Interviewer: How does a helical minibinder grip a site where greasy aromatic side chains lie among acidic residues and exposed loop backbone? Our target is a polyketide cyclase from Pseudomonadota.

The target sequence: MTNKEIALDFFKECEEGKGWAGCQEYCAPDATFSCQAEALEGVDTLEAYTDWMQGLYEYMPNAGYETKSISTNEDVSHVSVYAVFTGTHTHEGGPVPPTGKSVRTDYVYVMELSGGRISHLTKIWNSAEAFKQAGWVD

The starting binder: DDERREARRLMELLRAFAQIFAHRFRRSRRRGGRDDEDLREFAARFRRVIRRALRSSNPRARRLARRVERQLRRMMRALR

Designer: It has to cover the nonpolar patches without stranding polar groups. All structures and outcomes here come from computation, not from measured affinities. Each variant is compared with the template, the best design so far.

Interviewer: Is F to S at position 17, with R to K at position 27, deleterious to binding?

Designer: No, it is predicted to be advantageous, and this becomes the template. On the binder's first helix, F17 lay against target P95, which serine only grazes. K27 keeps arginine's salt bridge to target D138. Less bulk beside the proline may help, but the substitutions come together, so neither can claim the gain.

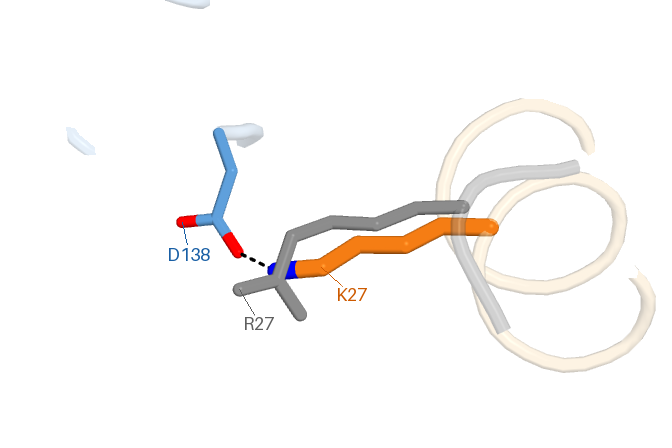
R to K at position 27 near target D138, with the old side chain gray, the new one orange and target residues blue. Dashes in these pictures mark polar contacts in a single prediction; some don't hold up in repeat predictions, and the text doesn't count them.

Interviewer: In which direction does R to A at position 8, with A to F at position 16, push binding?

Designer: Upward, in the prediction, and both are carried forward. Binder position 8 gives up salt bridges to target E47 and D51. At 16, alanine met only target P95 and F131, while phenylalanine also reaches A39, W52, L56 and W136. Filling that hydrophobic pocket plausibly outweighs the lost charge pairs.

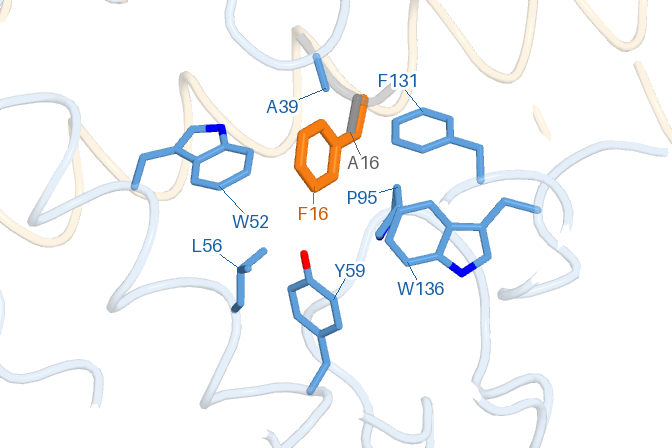
A to F at position 16, with target A39, W52, L56, Y59, P95, F131 and W136.

Interviewer: Can you tell me whether A to L at position 8, with S to L at position 17, damages the interface?

Designer: Yes, predicted binding suffers, so the template stands. The leucines rest on target D51 and P95, which the smaller residues only brushed. A carboxylate offers leucine little, and bulk at 17 may crowd the proline loop, though either could be responsible.

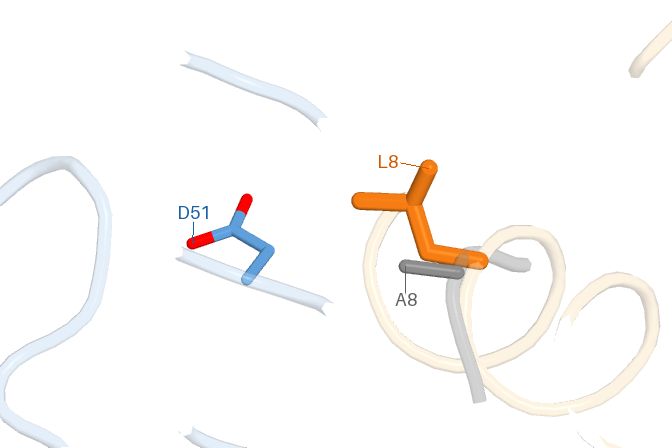
A to L at position 8, beside target D51.

Interviewer: Explain briefly how R to M at position 24 changes binding.

Designer: It erodes modelled binding and is dropped. Binder R24 hydrogen-bonds to the backbone of target W136. Methionine cannot donate that bond and finds no lasting contact, which probably explains the loss.

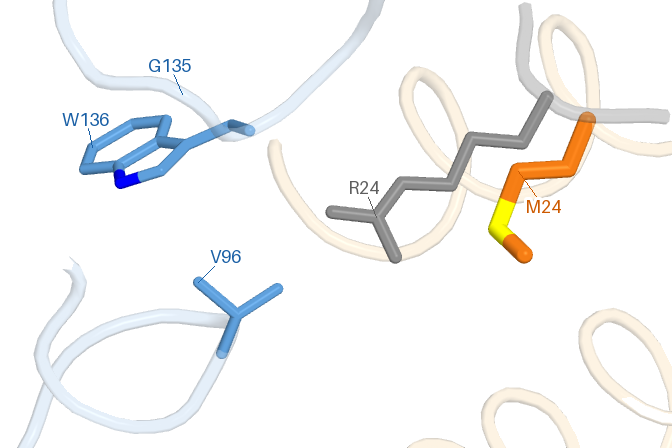
R to M at position 24, with target V96, G135 and W136.

Interviewer: Does the variant with A to F at position 8 bind less well than the template?

Designer: No, it is expected to bind about as well, and alanine stays. The ring lies against target D51, while binder F16 loses touch with target L56. Extra bulk here seems to buy nothing.

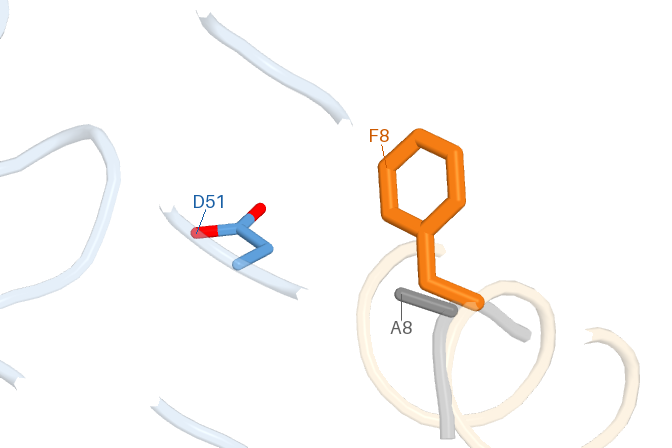
A to F at position 8, beside target D51.

Interviewer: Is L to F at position 13, with S to H at position 17, deleterious?

Designer: Yes, severely so in the prediction, and neither is kept. Binder L13 sat on target G94 and P95; phenylalanine shifts to G93 and G94. Histidine presses on P95 and bonds to its backbone, but binder E12 loses its hydrogen bond to target Y59. Two rings against this loop may disturb how the helix sits.

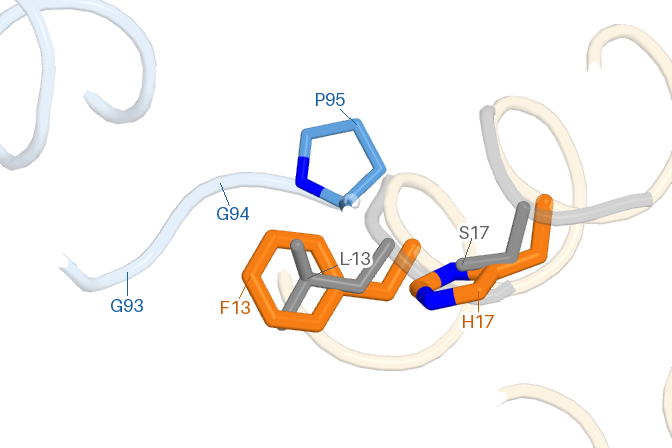
L to F at position 13 and S to H at position 17, with target G93, G94 and P95.

Interviewer: Which way does R to F at position 60 push binding?

Designer: Nowhere much, by the prediction, so the template is unchanged. The binder's third helix loses a salt bridge to target D44, and phenylalanine finds no steady partner. Binder R67 gains a bridge to target E41, which may compensate.

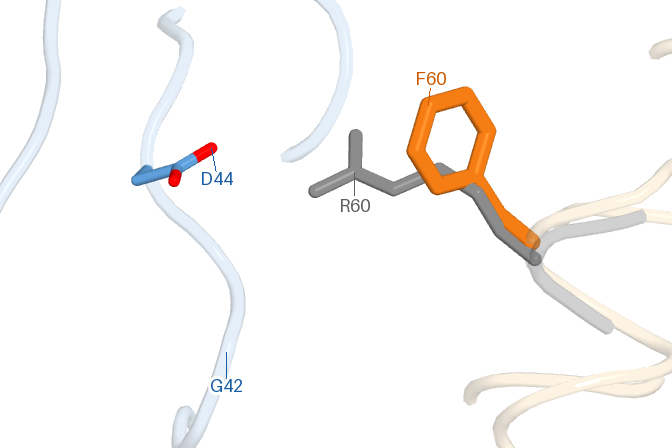
R to F at position 60, with target G42 and D44.

Interviewer: Would H to N at position 23 damage the interface?

Designer: No, binding likely holds, and the template keeps histidine. Both side chains lean on target V137, so that contact apparently needs no ring.

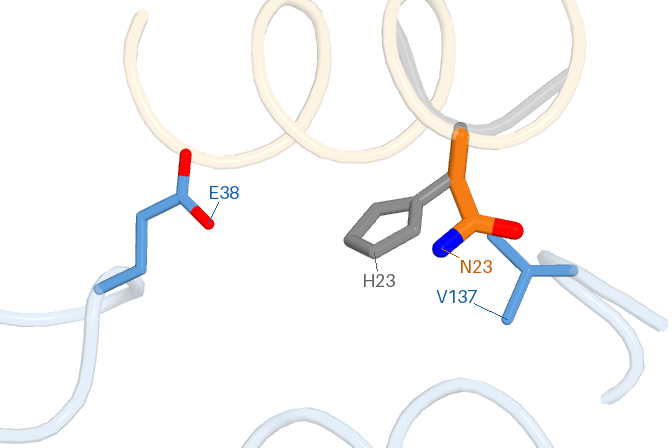
H to N at position 23, with target E38 and V137.

Interviewer: What does R to M at position 15, with Q to A at position 19, do to binding?

Designer: It sharply erodes predicted binding, and both are discarded. Binder R15 hydrogen-bonded to the backbone of target E41, and binder Q19 to that of E38 and A39. The replacements still touch the loop, but those bonds vanish. Exposed backbone seems to need polar partners, though I cannot divide the loss between the two.

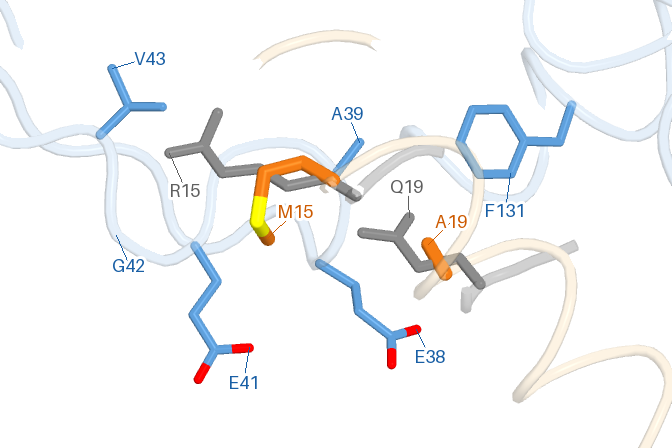
R to M at position 15 and Q to A at position 19, with target E38, A39, E41, G42, V43 and F131.

Interviewer: With I to M at position 20, does the variant bind less well than the template?

Designer: Yes, far less well as modelled, so isoleucine stays. Methionine keeps isoleucine's contacts with target P95, F131, W136 and V137 and adds V96, while binder Q19 trades its bond to target E38 for one to S127. That hardly explains so large a drop. Perhaps a compact, branched side chain fits better than a long, flexible one.

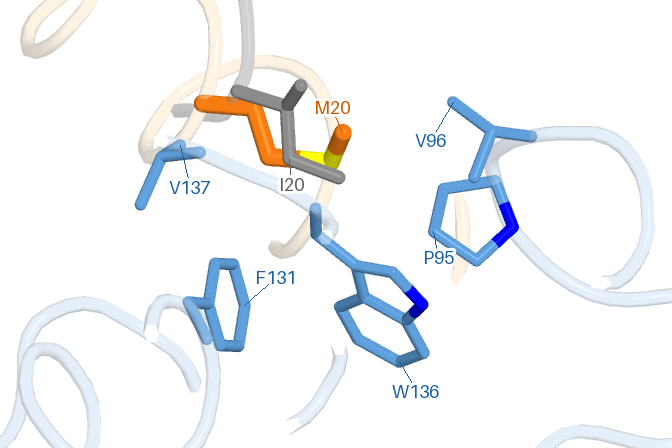
I to M at position 20, with target P95, V96, F131, W136 and V137.

Interviewer: Is E to R at position 12 deleterious to binding?

Designer: No, it is predicted to be neutral, and is not adopted. Arginine still lies on target W52, touches G55, and exchanges the hydrogen bond to Y59 for a salt bridge to E58. The trade appears roughly even.

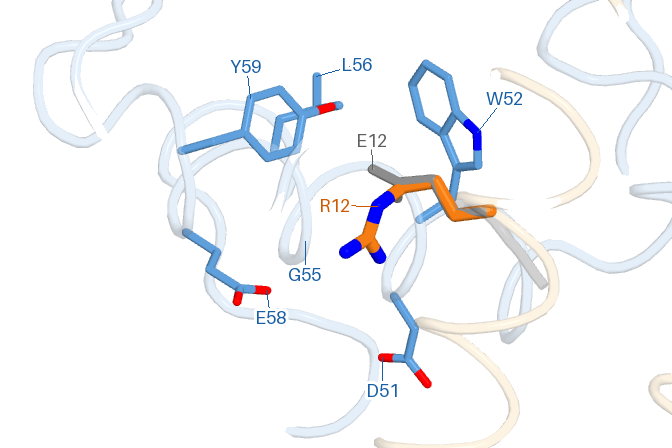
E to R at position 12, with target D51, W52, G55, L56, E58 and Y59.

Interviewer: Where does R to P at position 4, with E to L at position 12, push binding?

Designer: Downward, computationally, so the template stands. Binder position 4 loses a faint contact with target E47. Leucine nestles against target W52, G55 and Y59 but cannot hydrogen-bond to the tyrosine. That could be the cost, or proline could unsettle the start of the helix.

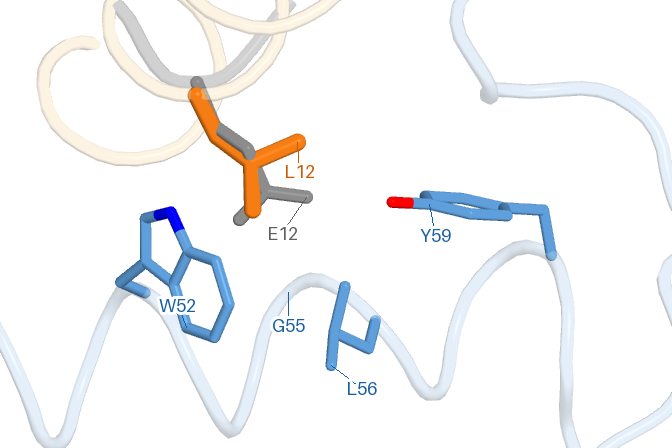
E to L at position 12, with target W52, G55, L56 and Y59.

Interviewer: Could you say whether F to M at position 16 damages the interface?

Designer: Yes, binding likely suffers, and phenylalanine remains. Methionine keeps target P95, F131 and W136 and picks up Y59, but lets go of A39, W52 and L56. A broad ring seems to fill this pocket better.

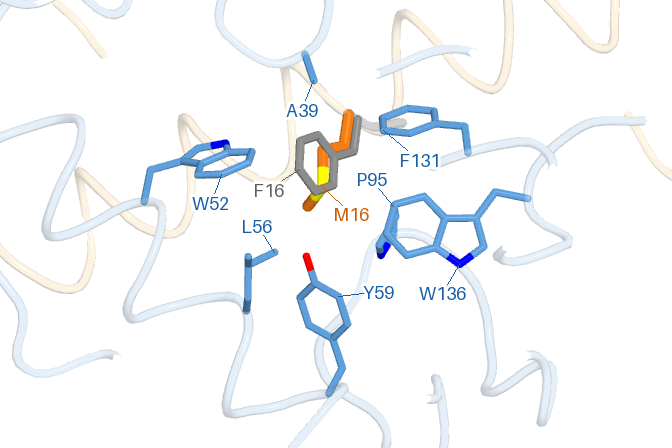
F to M at position 16, with target A39, W52, L56, Y59, P95, F131 and W136.

Interviewer: Explain how E to Q at position 12 changes binding.

Designer: It boosts predicted binding and enters the template. Glutamine preserves the packing against target W52 and the hydrogen bond to Y59, and adds a bond to the W52 backbone. Its amide can donate where glutamate only accepts, which probably suits this spot, as may shedding a negative charge near an acidic surface.

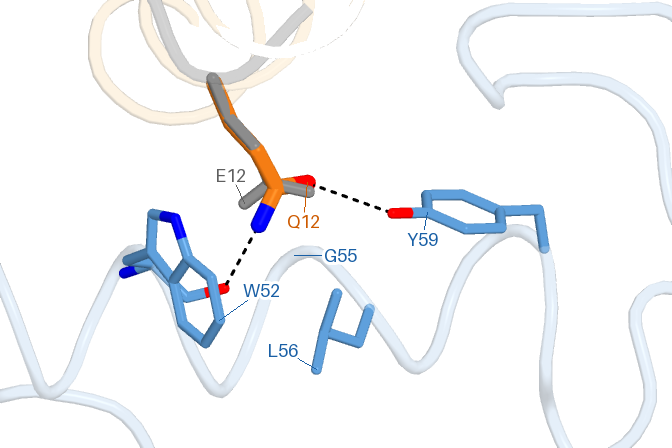
E to Q at position 12, with target W52, G55, L56 and Y59.

Interviewer: Does A to K at position 8, with R to Q at position 9, bind less well than this template?

Designer: Yes, less well in the model, so neither is retained. Lysine gains a salt bridge to target D51, while position 9 goes from a salt bridge with target E58 to a glancing touch. The E58 pairing may be worth more, though neither substitution is isolated.

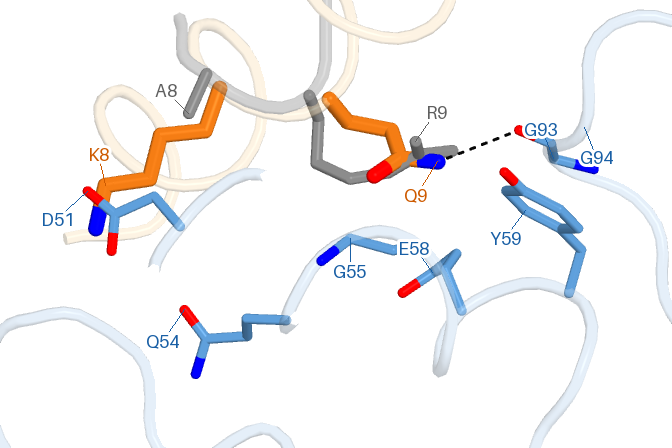
A to K at position 8 and R to Q at position 9, with target D51, Q54, G55, E58, Y59, G93 and G94.

Interviewer: Is I to V at position 20, with R to K at position 60, deleterious?

Designer: No, the prediction is neutral, and the template stays. Valine meets the same target residues as isoleucine, consistent with a preference for compact branching. At binder position 60, neither arginine nor lysine holds a steady contact in this comparison.

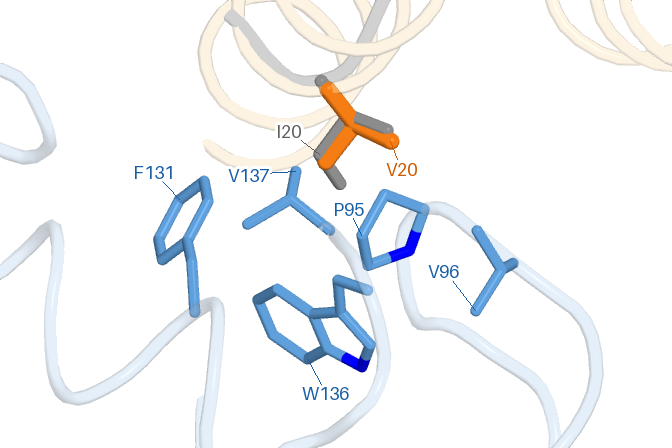
I to V at position 20, with target P95, V96, F131, W136 and V137.

Interviewer: Which design is best overall?

Designer: The one that gains S17, K27, A8, F16 and Q12. It is predicted to bind far better than the start, with a confidently modelled interface.

Its sequence: DDERREAARLMQLLRFSAQIFAHRFRKSRRRGGRDDEDLREFAARFRRVIRRALRSSNPRARRLARRVERQLRRMMRALR

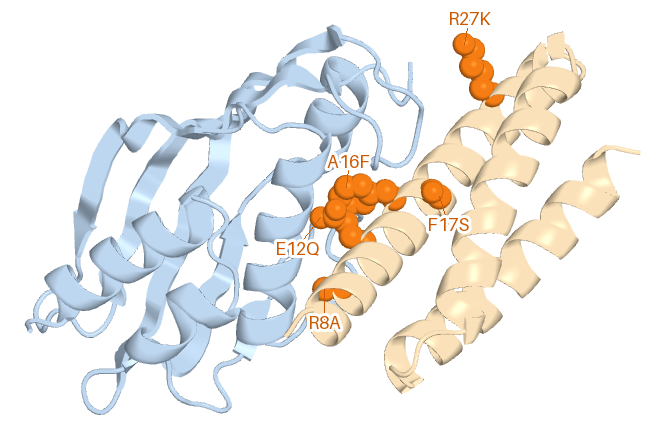
The final complex, with the target pale blue, the binder pale orange and side chains differing from the start as orange spheres.

Interviewer: So what does this target want from a binder?

Designer: The predictions favor one helix with a nonpolar center: an aromatic ring at binder position 16, in the pocket by target W52, F131 and W136, and isoleucine or valine at 20. Around them, they favor hydrogen bonds to target backbone from binder Q12 and R24 and, on paired evidence, R15 and Q19. Positive residues at binder positions 9 and 27 meet target E58 and D138, while leucine at 13 and a small residue at 17 appear to suit the target's P95 loop. Binder positions 8, 23 and 60 look more forgiving. The predictions argue against methionine at 16 or 20, crowding that proline loop, and trading backbone hydrogen bonds for nonpolar side chains.